# Designing a minibinder against single-stranded DNA-binding protein

The target was a bacterial single-stranded DNA-binding protein.

Target sequence: MLNHIVLIGRLVADPDVRYTQSGIQVAKICLAVDRKFKNAAGERETDFINVVAWRKLAELLEKYMKKGRLIAVQGSLQSRKYQTKEGENRTAYEVQADEIKFLDWGDRPGSGGISSPPPHTDADVPPSSSPSSYPNEYPPAAAGPDTDDDLPF

Starting binder sequence: SAYLEYGFEVLEWLVRQLKKMIESERRRRELEDLKEEMVRHMRRFARNGGSEADAERVFRRLMRKYGNVRVFANALYEVFMSMFRAAQ

This is the structural model for those sequences.
């Protein structure tokens, strides 16, 4: 089974950052993603895609993202059913972010001069804040000395 | 610069994501070759300078050369131009 979304677009507003009752940080952003081709009227259409990020990714969005910033997101498409106040059944779609890469570097207000962008880890396994499409019981020390991958330490 | 090296990491990440959408080994090899050429051009721009028009001309030439991956041109363009701006 496969659910893999990659988006490159600009934030239409500053991130909307909130906390759950248990104190978990969640951020919602909306990306303006221009379509490749113009429509019959000669206009380039824009899709507005809702993205949700949890924990560490939400913290990074709050700290480093503002309206208009260019960002790349890898995640999965999530559907949610709900009922309107008129009683109609509807489906909403959001992208749950697994990885975020900032594409506006250094030259913009708030980015700082020569300093590197803050995230240097892939969001697939962020240290503590990934919304999990992976089991959270994966132990940090499962990679022993005889694995093919780099040791976790 | 530190920004340019981050740009190379983003390019590498993008290529990994695009390869997940590709079954053709020919397209995968072209995408790797394209990545290497983009890096070489960016290092040249960082050393020697260049205009945005120069960078766009290079990108258009690369898309003609690597026609089998031109479907990804919009994504590749965004990362390429972000790297160019960081190389200034």
């Amino acid at each position: 089974m496969l659910n893999h979304i990659v988006l490159i677009g600009r934030l239409v507003a500053d991130p909307d950052v909130r906390y759950t009752q248990s104190g978990i940080q969640v951020a919602k952003i909306c990306l303006a993603v221009d379509r490749k081709f113009k429509n019959a009227a000669g206009e380039r259409e824009t899709d507005f895609i809702n993205v949700v990020a949890w924990r560490k990714l939400a913290e990074l969005l709050e700290k480093y993202m503002k309206k208009g910033r260019l960002i790349a997101v890898q995640g999965s498409l999530q559907s949610r059913k709900y009922q309107t106040k008129e009683g109609e059944n509807r489906t909403a779609y959001e992208v749950q972010a697994d990885e975020i890469k900032f594409l506006d570097w250094g030259d913009r207000p708030g980015s700082g001069g020569i300093s590197s962008p803050p995230p240097h880890t892939d969001a697939d396994v962020p240290p503590s804040s990934s919304p999990s499409s992976y089991p959270n019981e994966y132990p940090p020390a499962a990679a022993g000395p005889d694995t093919d991958d780099d040791l976790p330490f | 610069s530190a920004y340019l090296e981050y740009g190379f990491e983003v390019l590498e990440w993008l290529v990994r994501q695009l390869k997940k959408m590709i079954e053709s080994e020919r397209r995968r090899r072209e995408l790797e070759d394209l990545k290497e050429e983009m890096v070489r051009h960016m290092r040249r721009f960082a050393r020697n300078g260049g205009s945005e028009a120069d960078a766009e001309r290079v990108f258009r030439r690369l898309m003609r050369k690597y026609g089998n991956v031109r479907v990804f041109a919009n994504a590749l363009y965004e990362v390429f131009m972000s790297m160019f701006r960081a190389a200034q």

All structures and outcomes here were computed, with each mutation's effect inferred from a predicted interface rather than measured.

## Aromatic side chains on helix 1

Round 1 changed the binder's Y to F at position 3, and predicted binding was unchanged relative to the starting design. Y3 had lain against the target's W105, G106 and S115 to P117, hydrogen bonding to the S115 backbone. Phenylalanine lost that bond but kept most of the packing, suggesting that the hydroxyl was dispensable in this pose. The mutation was not kept.

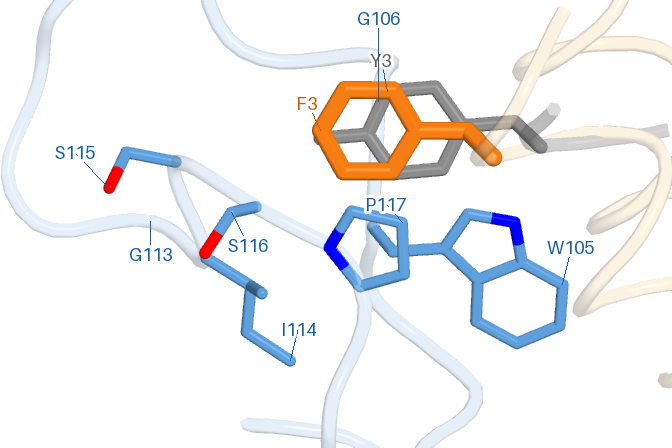
Y to F at position 3, with the old side chain gray, the new one orange and target residues, including W105, S115 and P117, blue. In every panel, a dashed line is a polar contact in that particular model; the text counts only contacts that most of the models share.

With W to Y at position 13 in round 2, the binder was predicted to grip the target far worse. W13 had covered the target's A72, Q74, E99 and K101 and hydrogen bonded to E99. The tyrosine variant could not be placed reliably, so its contacts were unknown. The broad indole, with its NH donor, probably suited these strands in a way a single ring could not.

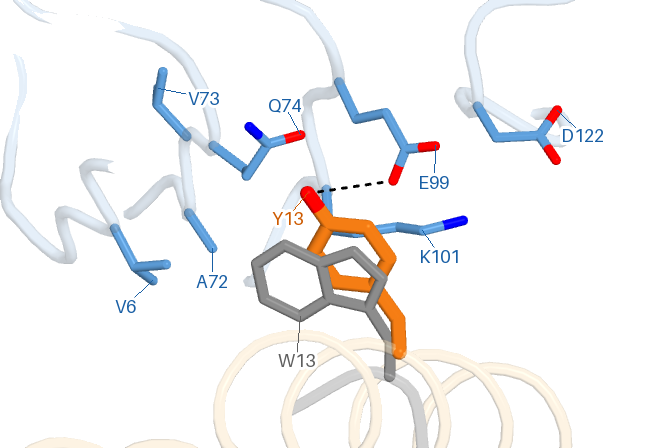
W to Y at position 13, with the target's A72, Q74, E99 and K101.

## The paired faces of helices 1 and 4

In round 3, A to L at position 75 was predicted to enhance affinity. On helix 4, alanine had only grazed the target's I8, whereas leucine packed against both V6 and I8, plausibly burying more of this hydrophobic patch. The binder's Q17 also gave up a hydrogen bond to the target's E99 and gained a backbone one with H4. This design became the current lead.

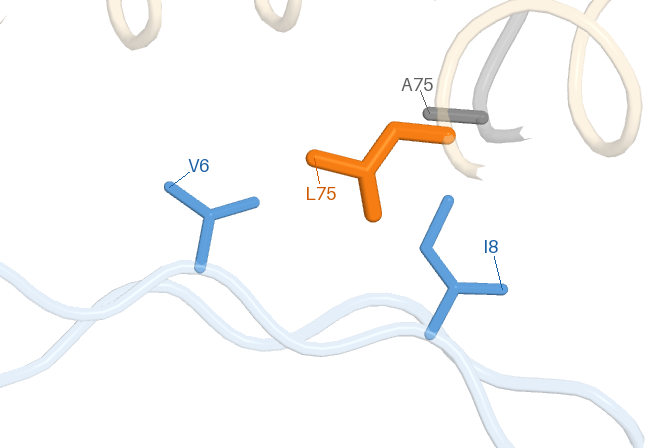
A to L at position 75, with the target's V6 and I8.

For Y to W at position 6 in round 4, predicted binding held steady. Tyrosine had hydrogen bonded to the backbone of the target's F102 and rested on W105 and P118. Tryptophan lost the bond but spread across W105, P117, P119 and H120, so the new packing may have compensated. The current lead kept Y6.

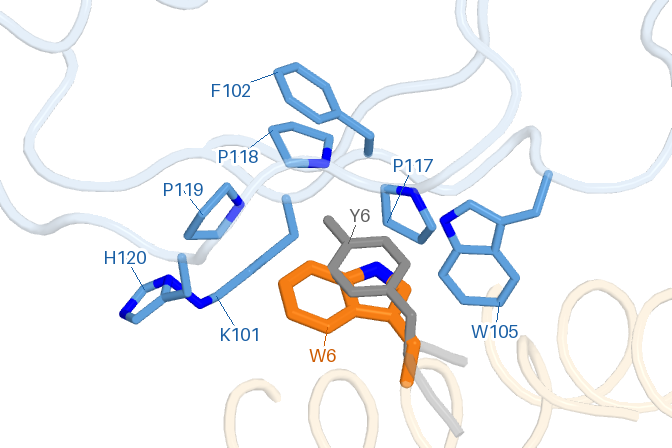
Y to W at position 6, with the target's F102, W105 and P117 to H120.

Round 5 combined G to L at position 7 with V to E at position 71, and predicted binding improved relative to the current lead. Glycine had scarcely reached the target's W105, while leucine packed on L103. In a binder loop, V71 had brushed the target's K36, and glutamate made no lasting contact. The new hydrophobic contact was the likelier explanation, though neither mutation was tested alone. Both were carried forward.

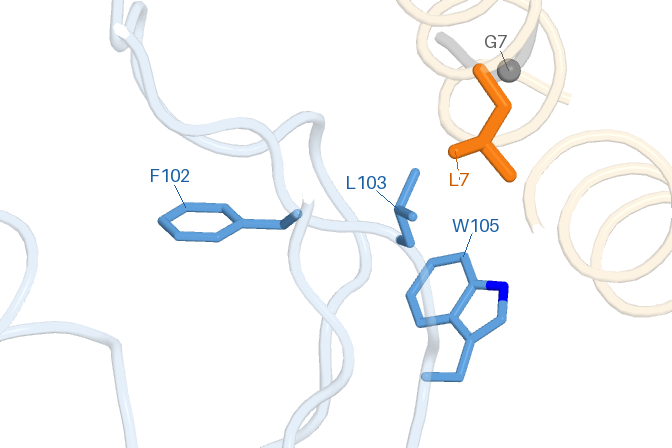
G to L at position 7, with the target's F102, L103 and W105.

With Y to E at position 6, Q to N at position 17 and E to D at position 78 in round 6, the modelled grip was worse. E6 lay against the target's W105 and P117 but lacked the bond to F102. N17 and D78, although shorter, kept their predecessors' partners. The binder shifted, and its S82 lost a hydrogen bond to the target's L103 backbone. The lost backbone bonds may have mattered, but no single mutation could be blamed.

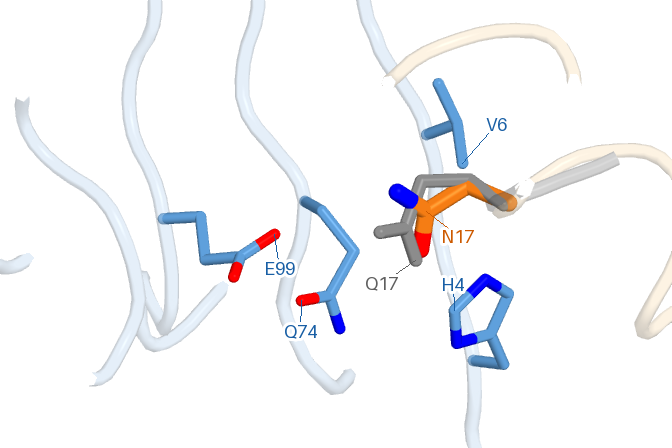
Q to N at position 17, with the target's H4, V6, Q74 and E99.

In round 7, Y to F at position 3 with L to H at position 75 was predicted to reduce affinity sharply. In the current lead, Y3 now hydrogen bonded to the backbone of the target's D104, and F3 retained only the packing on W105. The more polar histidine made no stable contact where leucine had covered the target's V6 and I8. The pose moved, and either loss could have contributed.

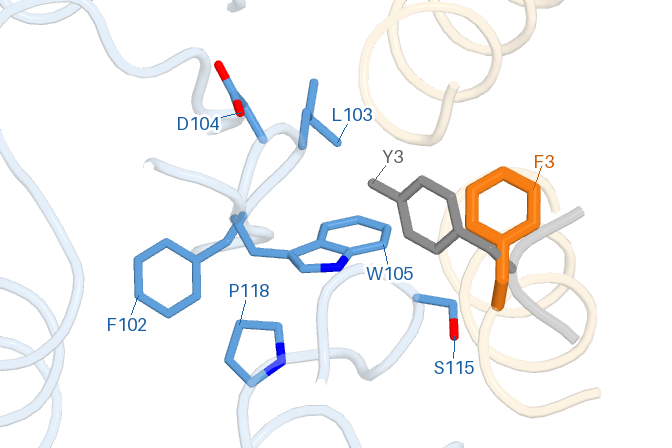
Y to F at position 3, with the target's L103, D104 and W105.

For round 8's L to Q at position 7, Q to N at position 17 and E to A at position 78, predicted binding was lower. Polar Q7 only skimmed the target's F102 and L103, where leucine had packed against L103. N17 kept its contacts with the target's H4 and Q74, and A78 still touched I8. Position 7 showed the clearest loss, although asparagine at 17 had now appeared in two weaker designs.

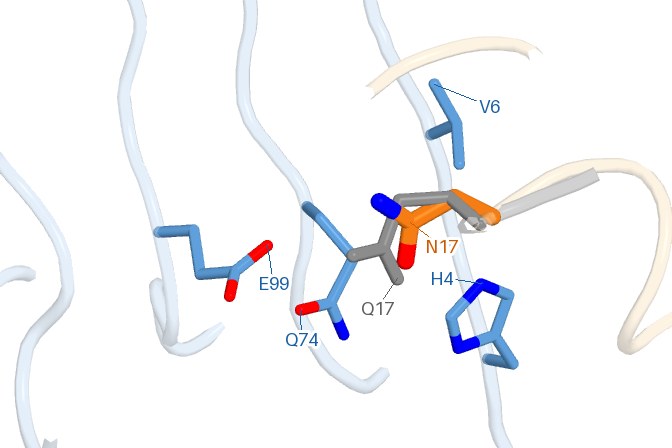
Q to N at position 17, with the target's H4, V6 and Q74.

Round 9 paired L to W at position 75 with S to G at position 82, and predicted binding weakened greatly. Tryptophan reached the target's I8 but not V6, perhaps because it was too bulky for the site. Glycine lost serine's hydrogen bond to the target's L103 backbone and may also have loosened helix 4. The binder shifted, pulling its L7 off L103.

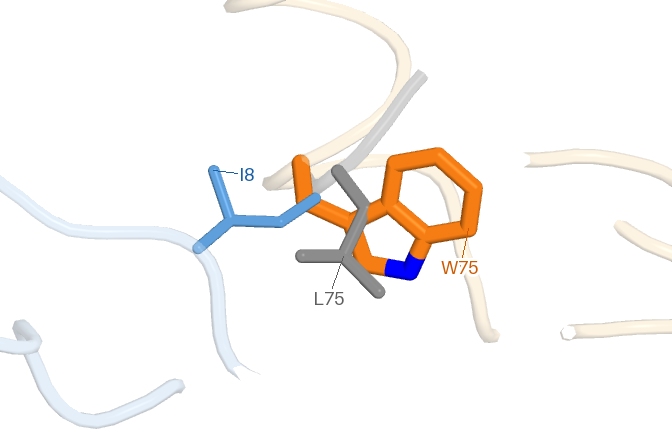
L to W at position 75, with the target's I8 and the old binder overlaid on the new pose.

## Helix 1 and the residues around it

With Y to F at position 3 alone in round 10, the binder was predicted to grip far worse. The bond to the target's D104 backbone disappeared, and in the shifted pose the binder's L7, V10 and Q17 lost their packing on L103, K101 and H4, respectively. A mutation that had been neutral in round 1 was now costly, probably because the hydroxyl had acquired a role in positioning helix 1. This mutation alone could also have accounted for round 7.

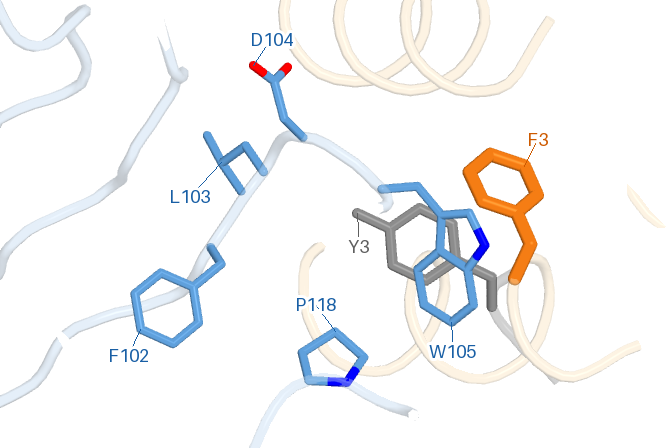
Y to F at position 3, with the target's F102 to W105 and P118.

In round 11, L to A at position 14 was predicted to lower affinity greatly. L14 had made only glancing contact with the target's V6, and alanine made no persistent contact. The binder's Q17 also stopped packing on the target's H4. These changes hardly explained so large an effect, and L14 may have supported the binder's own fold.

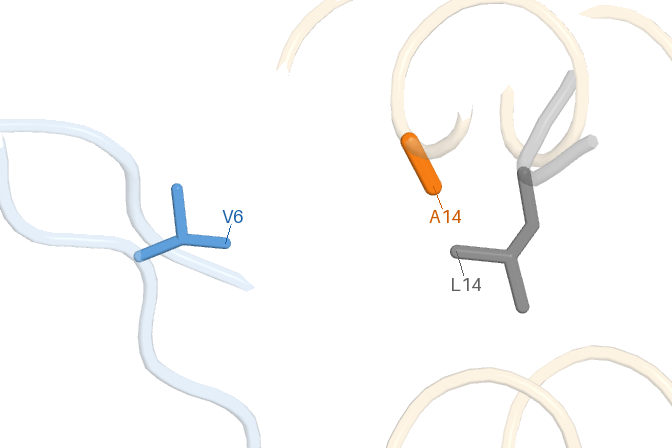
L to A at position 14, with the target's V6.

For round 12's Y to F at position 3, R to A at position 70 and L to F at position 76, predicted binding was higher. F3 lacked the hydrogen bond but now packed against the target's L103, D104, W105 and P118. Loop residue R70 had grazed the target's K36, while A70 and both versions of position 76 had no consistent target contact. Since F3 alone had hurt this same lead, one or both of the other mutations evidently changed its effect, perhaps by adjusting how the binder's helices sat together. All three entered the current lead.

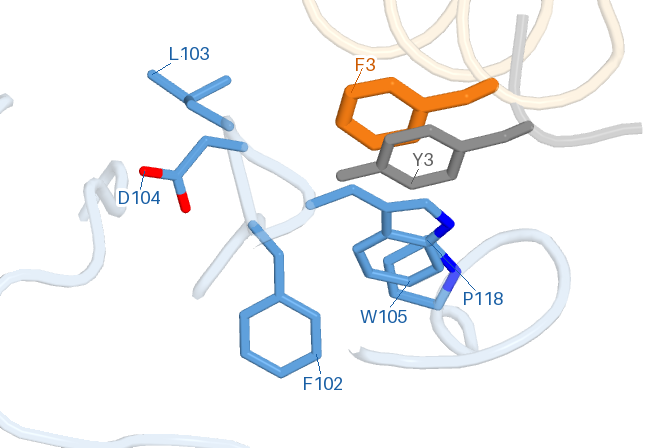
Y to F at position 3, with the target's L103, D104, W105 and P118.

## The target's strands near V6

Round 13 changed L to Q at position 75, and predicted binding weakened relative to the current lead. Glutamine still touched the target's I8 but no longer V6. The pose shifted, and the binder's Q17 lost its backbone hydrogen bond with the target's H4. As glutamine is close to leucine in size, this single mutation suggested that the patch favored a nonpolar side chain.

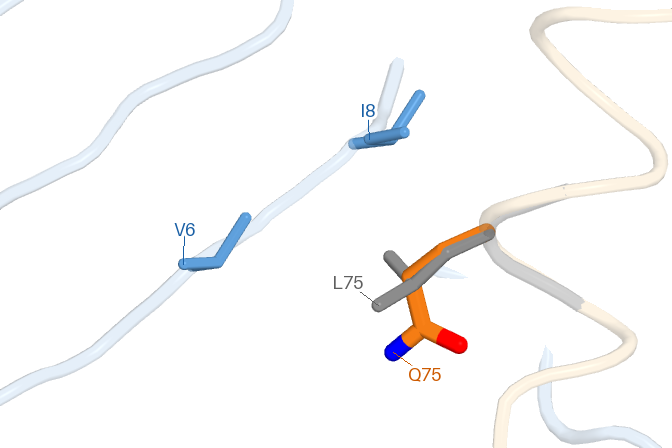
L to Q at position 75, with the target's V6 and I8 and the old binder overlaid on the new pose.

With Q to N at position 17 alone in round 14, the predicted grip was far worse. Glutamine had packed on the target's H4, V6 and Q74 and bonded to H4 through both side chain and backbone. Asparagine, one methylene shorter, lost the backbone bond and the packing on H4. The binder moved, and its L7 left the target's L103. Glutamine's reach seemed important, which also fitted rounds 6 and 8, although N17 had kept its contacts there.

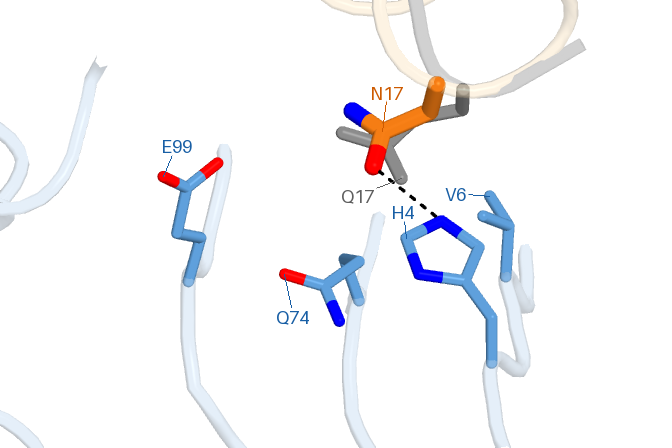
Q to N at position 17, with the target's H4, V6 and Q74 and the old binder overlaid on the new pose.

## The target's surface from H4 to L103 and beyond

In round 15, L to A at position 7 with V to T at position 10 was predicted to cut affinity severely. A7 touched the target's W105 instead of L103, while T10 kept valine's contacts with K101 and L103. The pose slid, and the binder's Q17 and M21 both lost contacts with the target's H4. Removing leucine's bulk was a plausible cause, though threonine also brought a hydroxyl against the target's hydrophobic L103.

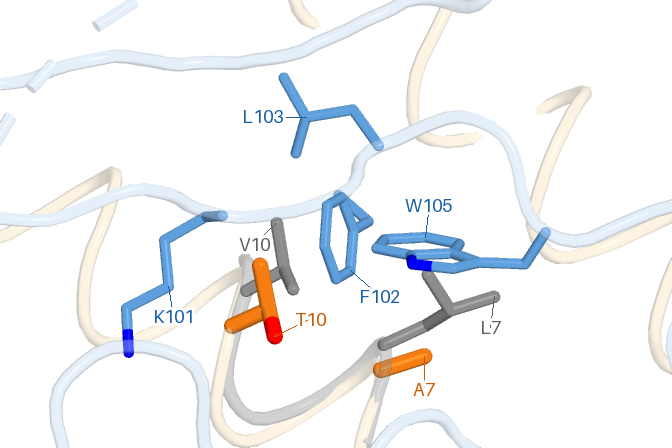
L to A at position 7 and V to T at position 10, with the target's K101, L103 and W105 and the old binder overlaid on the new pose.

For round 16's L to F at position 7, W to Y at position 13 and L to F at position 75, predicted binding was much lower. Both phenylalanines kept the leucines' partners, and F7 added the target's W105. Y13 hydrogen bonded to the target's Q74 instead of E99 and no longer covered A72, and the pose shifted. Round 2 made the tyrosine the main suspect, leaving the effect of the phenylalanines unresolved.

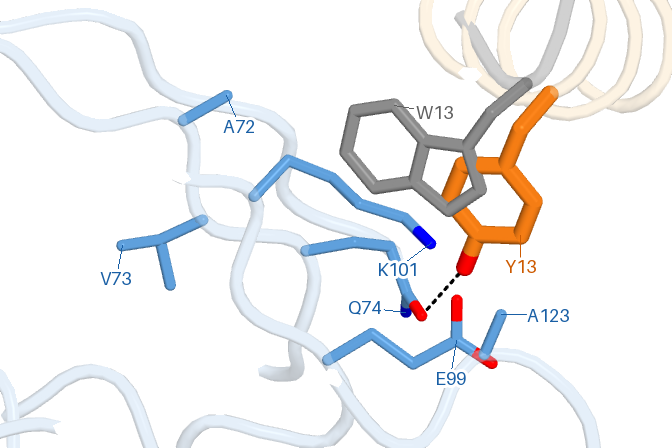
W to Y at position 13, with the target's A72, Q74, E99 and K101.

Round 17 combined Y to L at position 6 with L to M at position 7, and predicted binding weakened markedly. L6 lost the bond to the target's F102 and lay on W105, P117 and H120, while M7 touched L103 and W105. As the binder moved, its F3 left the target's D104 and its L75 left V6. New contacts with the target's tail apparently did not make up for these losses.

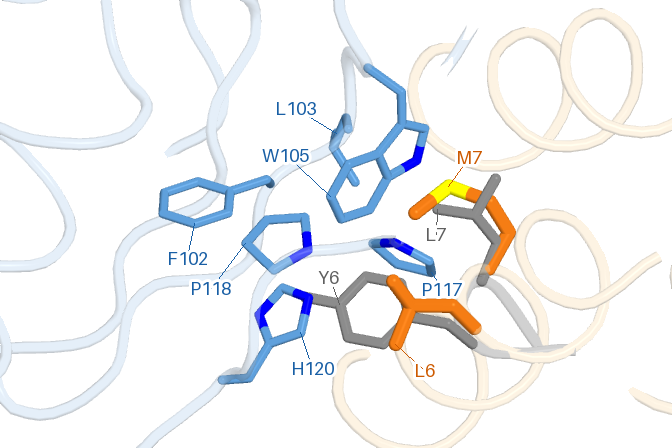
Y to L at position 6 and L to M at position 7, with the target's F102, L103, W105 and P117 and the old binder overlaid on the new pose.

With Y to F at position 6 and Q to S at position 17 in round 18, the binder was expected to grip far worse. Lacking a hydroxyl, F6 only brushed the target's F102 and P119. S17 kept both hydrogen bonds with the target's H4 but lost all of glutamine's packing, and the pose shifted. Both mutations removed contacts, so their shares could not be separated.

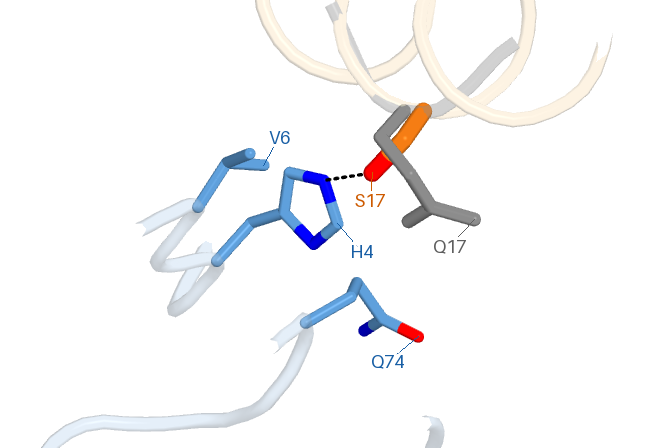
Q to S at position 17, with the target's H4, V6 and Q74 and the old binder overlaid on the new pose.

## The whole interface

The best design came from round 12 and carried F3, L7, A70, E71, L75 and F76 as its mutations. Its interface was modelled with confidence, and its predicted binding was far better than the starting design's.

Final binder sequence: SAFLEYLFEVLEWLVRQLKKMIESERRRRELEDLKEEMVRHMRRFARNGGSEADAERVFRRLMRKYGNVAEFANLFYEVFMSMFRAAQ

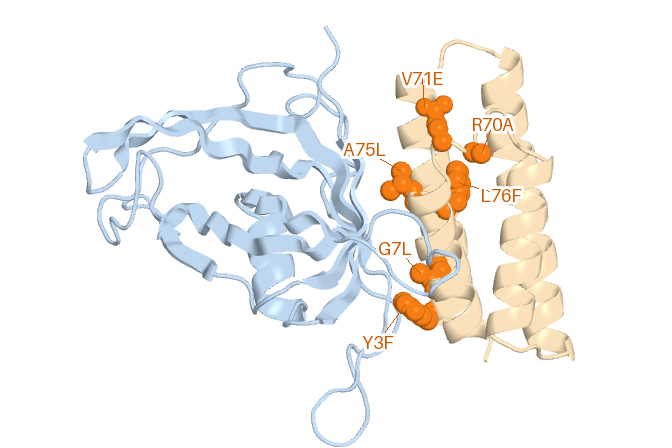
The final complex, with the target pale blue, the binder pale orange and side chains that differ from the start as orange spheres.

On helix 1, the predictions favored tryptophan at 13, spanning the target's A72, Q74, E99 and K101, and glutamine at 17, long enough to both bond to H4 and pack around it. They favored leucine at 7 and valine at 10 against the target's L103, though these were tested only in combinations. Tyrosine at 6 bonded to the target's F102 backbone, with tryptophan tolerated in an earlier lead. Position 3 held an aromatic ring on the target's W105, and whether it needed a hydroxyl depended on the rest of the binder.

On helix 4, they favored leucine at 75 over the target's V6 and I8, while S82 supplied a bond to the L103 backbone. The binder's F59, R60, N74 and Y77 met the target's K36 and F37 loop but were never varied.

The predictions argued against tyrosine at 13, a shorter side chain at 17, a small or polar one at 75 and, less certainly, at 7. They also argued against trimming L14, which mattered despite hardly meeting the target.